A tyrosine, flanked along its helix by methionine, alanine and threonines, offered both an aromatic face and a hydrogen-bonding hydroxyl. It belonged to our target, a substrate-binding family protein from Pseudoroseicyclus tamaricis, perhaps a single domain of it.

This was the target sequence: MKARYESQIAQLQRVAGPAPRMVSAFHAQNGDLSVWNPYSSFGKVLRDAGFTFPELIESIPEGTSEQLSAERLPELDADVVFVSYRSDRGETPANAHDELEAALPGYCAQLTACQEGRMVLIPREEGWATSYVGLTMLAYAMTTALGTLDFAQRDN

We began with this 90-residue minibinder: MSEEKADESLRKFIKDLQEFFDFYKDKHGNSEKTDEIEKKLDKLDKLMEKFEDDEESFDEVFDALDELHKLLKKYGSFWIFYYAYYFENR

Predicted starting complex, target first:
């Protein structure tokens, strides 16, 4: 399974393109932003694929999160923005959107990634990437999500 | 997480892909493109019926997923359609 994982990472690198891509990860929580330095599953896949993070996220201890005012949303803009929801609690991508809209009405105007279709709504589940099978499945999901994005306008 | 839970997660992921594709067909109708995608999803279903919790079974499933990815990349945003499905079924 490790060889399969490494093959999937190479494919993810190809769809991301030749330039390093910056990513951020967060969700709305109680009217604020919960911003996280990507933990074990997401962090490993993203780092293995060569993605980078904004300085704000790099300052957060790996595998932890920090609460930020919703007004700071523009600082989280990146080439790809991951916004999470608790699928293990029955939440859906709509919950990720609705909570963010409630925290900052019109939030999409604050993120170039959102305006250009590079915002990805992802499940946030405990323990789902404890094996190479789970890591490969996550890397596959990211590859399919990013393979539909148009980075050409950003590169211009 | 145990291997049993990783197996359950993989089965759920493939079921979600099938439900998404059924939604896509309802919205856009049948075509040569949807026939190709359906063949790949049928292959995945058969692989999951025979699925053993071993490396060969996982390799076969991920090989089939790679084939599906190539088709979905040709035919538009996979996650946009997946996202639309969840919003319309809230």
């Amino acid at each position: 399974m490790k060889a399969r994982y490494e093959s999937q990472i190479a494919q993810l690198q190809r769809v991301a393109g030749p330039a390093p891509r910056m990513v951020s990860a967060f969700h709305a929580q109680n009217g604020d932003l919960s911003v996280w330095n990507p933990y074990s599953s997401f962090g490993k896949v993203l780092r293995d694929a060569g993605f980078t993070f904004p300085e704000l996220i790099e300052s957060i201890p790996e595998g932890t999160s920090e609460q930020l005012s919703a007004e700071r949303l523009p600082e989280l803009d990146a080439d790809v923005v991951f916004v999470s929801y608790r699928s293990d609690r029955g939440e859906t991508p709509a919950n990720a959107h609705d909570e963010l809209e409630a925290a900052l009405p019109g939030y999409c105007a604050q993120l170039t990634a959102c305006q250009e279709g590079r915002m990805v709504l992802i499940p946030r589940e405990e323990g789902w990437a404890t094996s190479y099978v789970g890591l490969t499945m996550l890397a596959y999901a990211m590859t399919t999500a990013l393979g539909t994005l148009d980075f050409a306008q950003r590169d211009n | 997480m145990s291997e049993e839970k990783a197996d359950e997660s993989l089965r759920k992921f493939i079921k979600d892909l099938q439900e998404f594709f059924d939604f896509y067909k309802d919205k856009h109708g049948n075509s040569e493109k949807t026939d190709e995608i359906e063949k790949k999803l049928d292959k995945l279903d058969k692989l999951m019926e025979k699925f053993e919790d071993d490396e060969e079974s996982f390799d076969e499933v991920f090989d089939a997923l790679d084939e599906l990815h190539k088709l979905l990349k040709k035919y538009g945003s996979f996650w946009i359609f997946y996202y639309a499905y969840y919003f319309e079924n809230r």

All the structures and binding effects I will describe were computed, not measured, and they may be mistaken. The starting binder had no reliable placement on the target. Each mutant was built on the best sequence so far, the working design, and compared with it.

With L68F, in the binder's third helix, predicted binding was reduced. Neither the leucine nor the larger phenylalanine gave a credible complex, so there were no contacts to explain the difference. We kept the starting sequence.

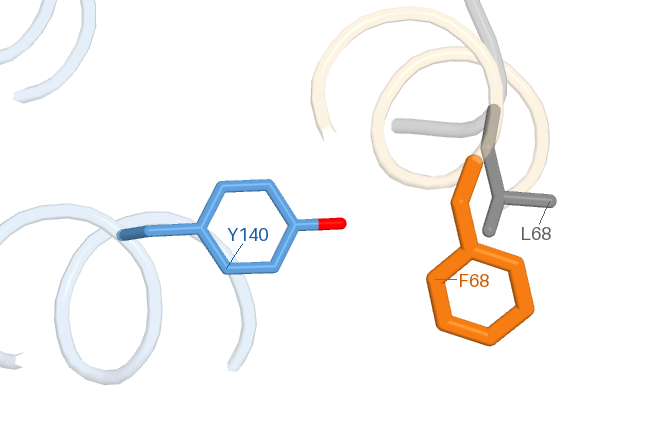
Here is L68F near target Y140, with the old side chain in gray, the new one in orange and the target in blue. Each close-up shows one of several predicted models, with close polar atoms joined by dashes; the text goes by what most predictions agree on, which may be fewer bonds.

A6D+H69Q+Y85L was predicted to strengthen binding greatly, and it became the working design. A well-defined complex now appeared. In the binder's first helix, D6 hydrogen-bonded to target S131 and lay against V133. In the third, Q69 rested on target Y140 and T143 and formed hydrogen bonds with Q8, T144 and the Y140 backbone. L85, in the fourth, made no consistent contact. Glutamine's amide both donates and accepts hydrogen bonds, which plausibly suited that polar patch, but the three replacements arrived together and none could claim the credit alone.

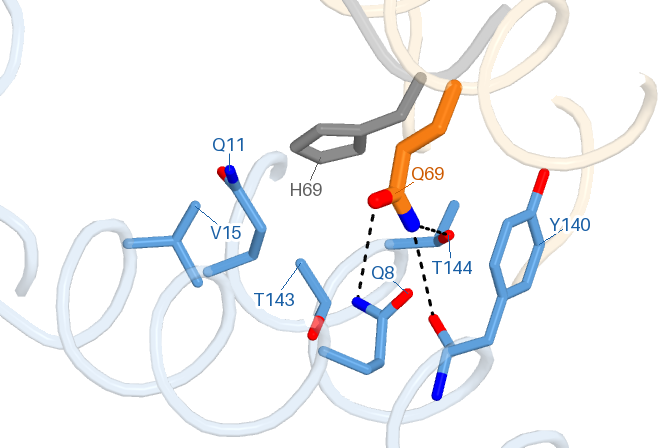
H69Q is shown among target Q8, Q11, V15, Y140, T143 and T144.

L65N, in the third helix, was predicted to be severely damaging. The leucine had leaned against target Y140 while its backbone hydrogen-bonded to that residue. With asparagine, the binder no longer had a dependable position, perhaps because a small polar group made a poor partner for the ring.

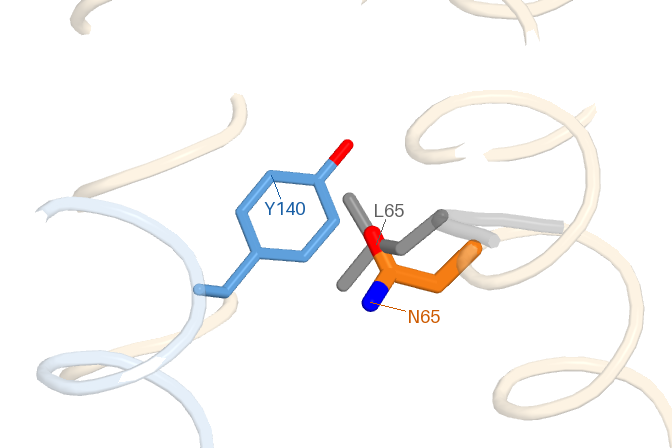
L65N is laid onto the earlier design's pose beside target Y140.

L65P was predicted to destabilize the complex sharply, and the placement again became uncertain. Proline lacks leucine's reach and tends to distort helices. Both mutants suggested that target Y140 needed a sizable nonpolar neighbor on a regular helix, so L65 stayed.

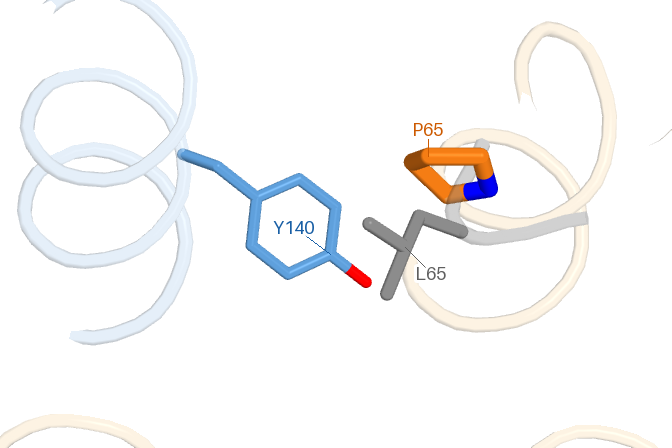
L65P is superimposed on the earlier design's pose next to target Y140.

For F13M, in the first helix, predicted binding was much reduced. Phenylalanine had covered target M137, Y140 and A141, whereas methionine reached only M137 and Y140. Elsewhere, binder S9 met M137, and binder K73 came near the similarly charged target R14. Nonpolar character alone seemed insufficient here, and a broad, rigid ring probably filled the space better.

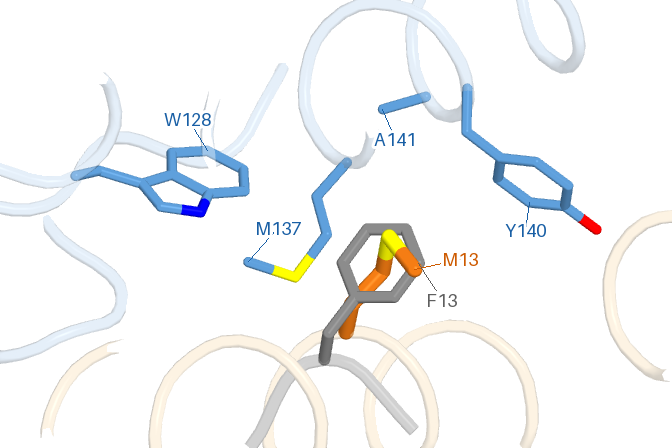
F13M appears with target W128, M137, Y140 and A141.

K73F, in the third helix, was predicted to boost binding and was carried into the working design. The lysine had found no lasting partner, but phenylalanine settled against target V15, T143, T144, G147 and T148. Think of the valine, the threonine methyl groups and the room left by glycine: together they made a plausible bed for a ring. This replacement came alone, so the predicted gain could be assigned to it.

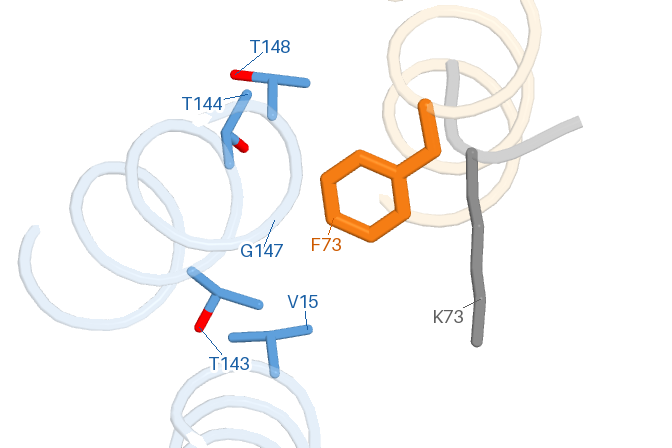
K73F is seen against target V15, T143, T144, G147 and T148.

F13R was predicted to weaken binding greatly. Arginine retained target M137 and reached W128, but gave up Y140 and A141. The binder shifted, bringing its I80 against target T148 and its Y86 into a hydrogen bond with T92. Those additions apparently could not repay the loss of the ring from a nonpolar patch.

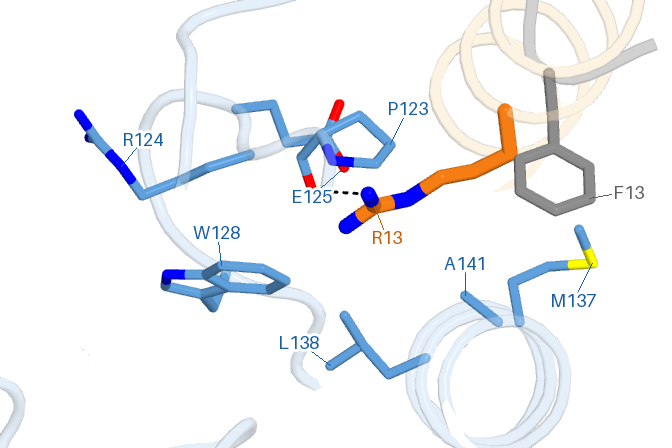
F13R is drawn with target P123, R124, E125, W128, M137, L138 and A141.

F13R+D42N+Y83P was predicted to diminish binding steeply. This time R13 touched target M137 and formed a salt bridge with E126, again abandoning Y140 and A141. Position 42, in the second helix, stayed clear of the target, while position 83, in the fourth, traded target M119 for P93. The binder moved and picked up contacts with S87, V120 and T144, but its S9 lost hydrogen bonds to E125 and W128, and its F58 left target M1. The proline may have added to the harm, though F13R had been costly by itself.

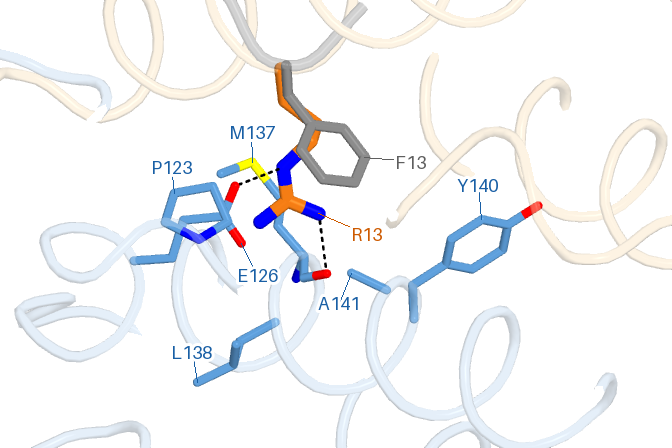
F13R in this combination is shown with target P123, E126, M137, L138, Y140 and A141.

With D16R+D59E+G76P, predicted binding was reduced. In the first helix, D16 had only grazed target S87. Arginine hydrogen-bonded to it, lay against P123 and formed salt bridges with E125 and E126. In the third helix, E59 preserved the salt bridge to target R4 but not the backbone hydrogen bond. Loop position 76 brushed T148 either way. Meanwhile, binder S9 lost its bonds to E125 and W128. New charge pairs thus guaranteed nothing, though I could not single out a culprit.

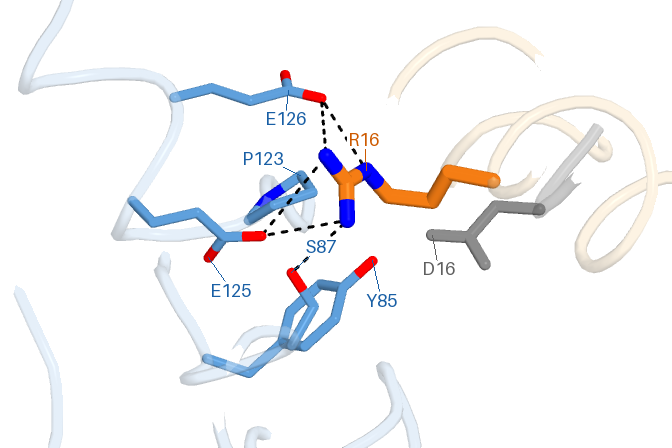
D16R is pictured with target Y85, S87, P123, E125 and E126.

L10K+F20V+F87L was predicted to be highly damaging. In the working design, binder L10 and F20, both in the first helix, had rested on target M137 and P93 respectively, and F87, in the fourth, on H97. The mutant had no trustworthy placement. A charge beside methionine or a smaller side chain against proline could each have contributed.

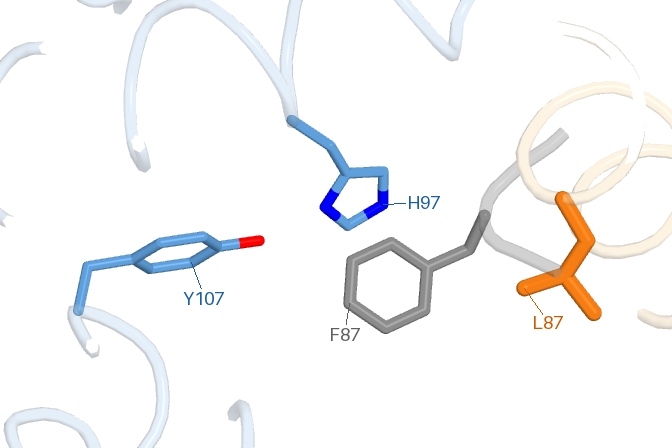
F87L from this combination is shown near target H97 and Y107.

F62W+W79F+Y86S was predicted to destabilize the complex substantially. In the third helix, F62 had nestled among target M1, R4, V133, T136 and M137; the bulkier tryptophan exchanged V133 for Y140. In the fourth, position 79 still touched T148, but serine at 86 surrendered tyrosine's contacts with T92, P93 and A94. Binder S9 lost target W128, and Q69 bonded to Q8 while losing T143 and the Y140 backbone. Crowding at 62 and lost coverage at 86 were both possible causes.

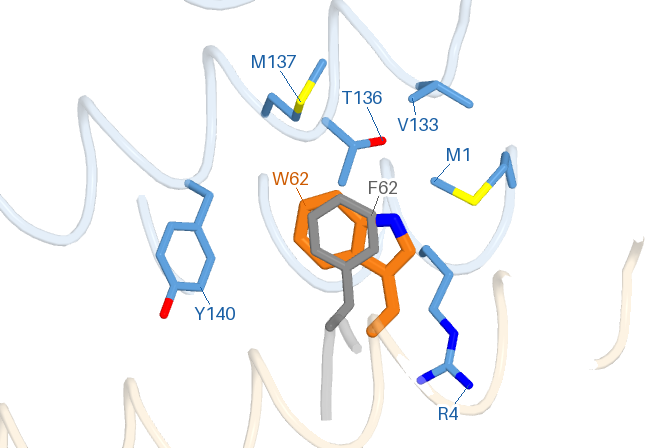
F62W is displayed among target M1, R4, V133, T136, M137 and Y140.

F87L by itself was predicted to be tolerated, and with no clear gain we kept the working design. Leucine lay against target H97 as phenylalanine had, so an aromatic ring seemed unnecessary. That pointed suspicion for the earlier loss toward L10K, F20V or the combination.

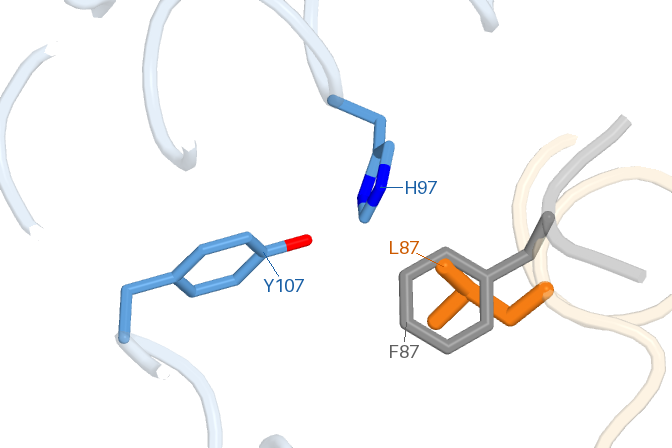
The lone F87L replacement appears beside target H97 and Y107.

D63E, in the third helix, left predicted binding essentially unchanged. The longer acid maintained the salt bridge with target R4, although binder D59 lost its backbone hydrogen bond there. The flexible arginine apparently accommodated either length, and D63 remained.

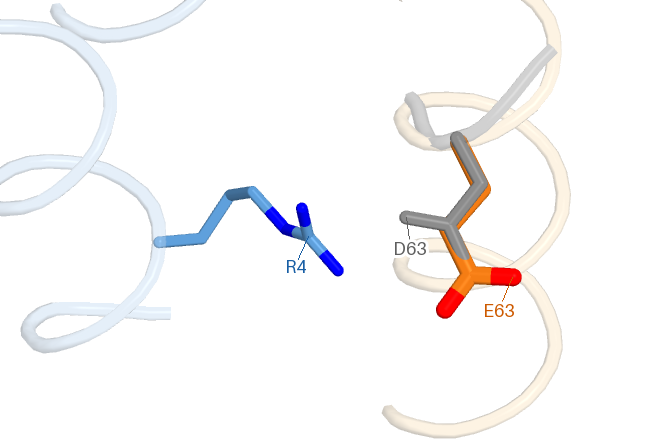
D63E is shown with target R4.

K12R, in the first helix, was predicted to be about neutral and was not adopted. Lysine had skimmed target S87 and E125, while arginine touched D88 and formed a salt bridge with E125. Exposed charge pairs compete with water, which may explain why this one added so little.

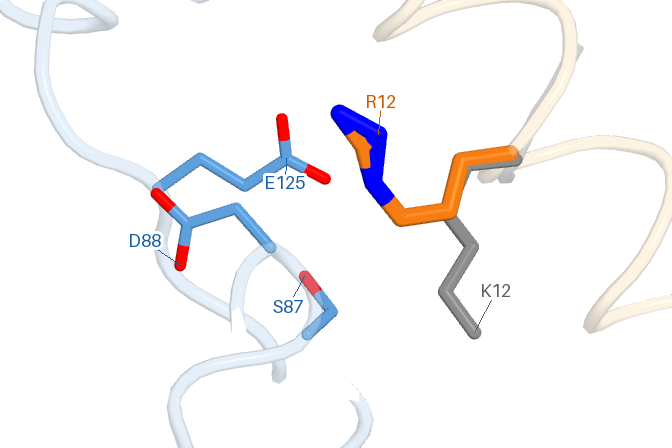
K12R is drawn near target S87, D88 and E125.

For M1K, at the binder's N-terminus, predicted binding was practically unchanged, and the methionine stayed. Neither side chain engaged the target consistently. Binder Y83 lost contact with target M119, with no evident cost.

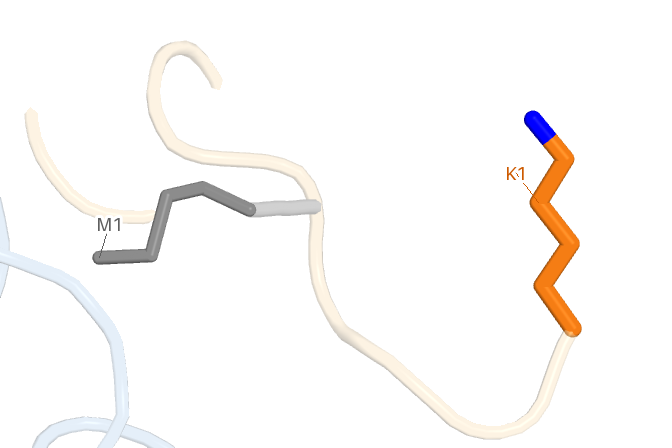
M1K is shown with the old binder laid onto the new pose and no target residue close enough to draw.

S9K+W79R+R90N was predicted to weaken binding. In the first helix, S9 had hydrogen-bonded to target E125 and W128. Lysine instead lay against W128 and bonded to S131 and the G127 backbone. R79 still met T148, and the previously unengaged position 90 now grazed H97. The binder shifted: its D16 approached the likewise negative target E125, its D59 lost the backbone bond to R4, and its Y83 moved from M119 to L121 and P123. The long lysine may have forced that rearrangement, but it was never tested alone.

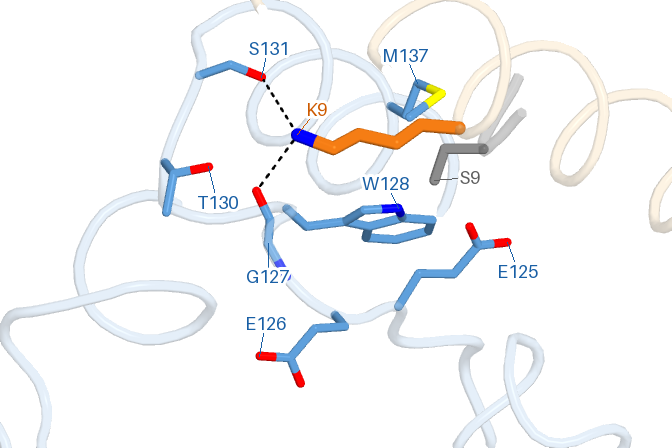
S9K is seen with target E125, E126, G127, W128, T130, S131 and M137.

D6A, restoring the original alanine, was predicted to be tolerated, with too little difference to displace the working design. Alanine still touched target V133 but could not hydrogen-bond to S131, and binder Y83 slipped off M119. The aspartate therefore looked dispensable by this stage, hinting that the earlier advance owed more to H69Q, Y85L or both.

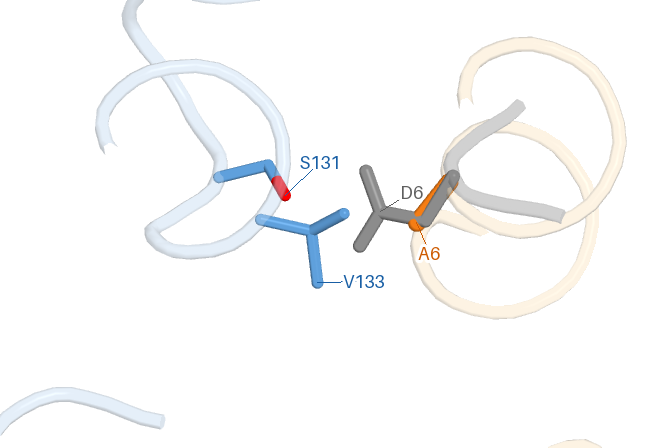
D6A is shown beside target S131 and V133.

The best design overall was thus A6D+H69Q+K73F+Y85L, with a confidently modelled interface and predicted binding greatly improved over the start.

This was its sequence: MSEEKDDESLRKFIKDLQEFFDFYKDKHGNSEKTDEIEKKLDKLDKLMEKFEDDEESFDEVFDALDELQKLLFKYGSFWIFYYALYFENR

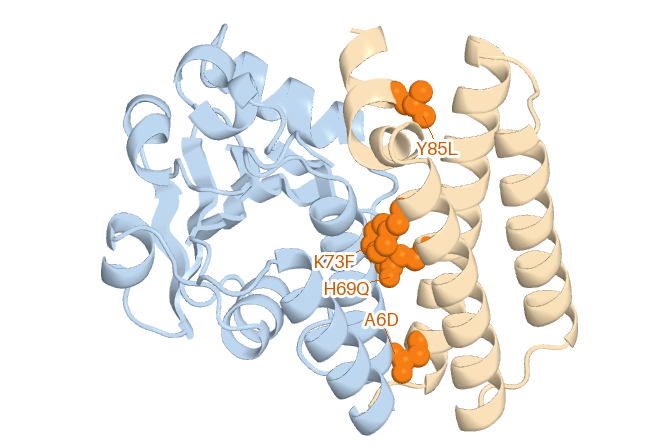
The whole final complex shows the target in pale blue, the binder in pale orange and the side chains that differ from the start as orange spheres.

So what did this target want? The predictions favored nonpolar coverage of its helix running from V133 to T148. The clearest evidence was for a binder phenylalanine at 13 over M137, Y140 and A141, a leucine at 65 against Y140, and a phenylalanine at 73 between V15 and the threonines. Binder L10, F20, F62 and Y86 extended that coverage, although they were changed only in combinations.

Around this core, the favored design placed a hydrogen-bonding glutamine at 69, a small polar serine at 9 facing target E125 and W128, and acids at 59, 63 and 66 around target R4. Binder positions 1, 6, 12, 63 and 87 each allowed some latitude. The predictions argued against a flexible or charged side chain at 13, against asparagine or proline at 65, and against pursuing extra salt bridges at the expense of existing contacts.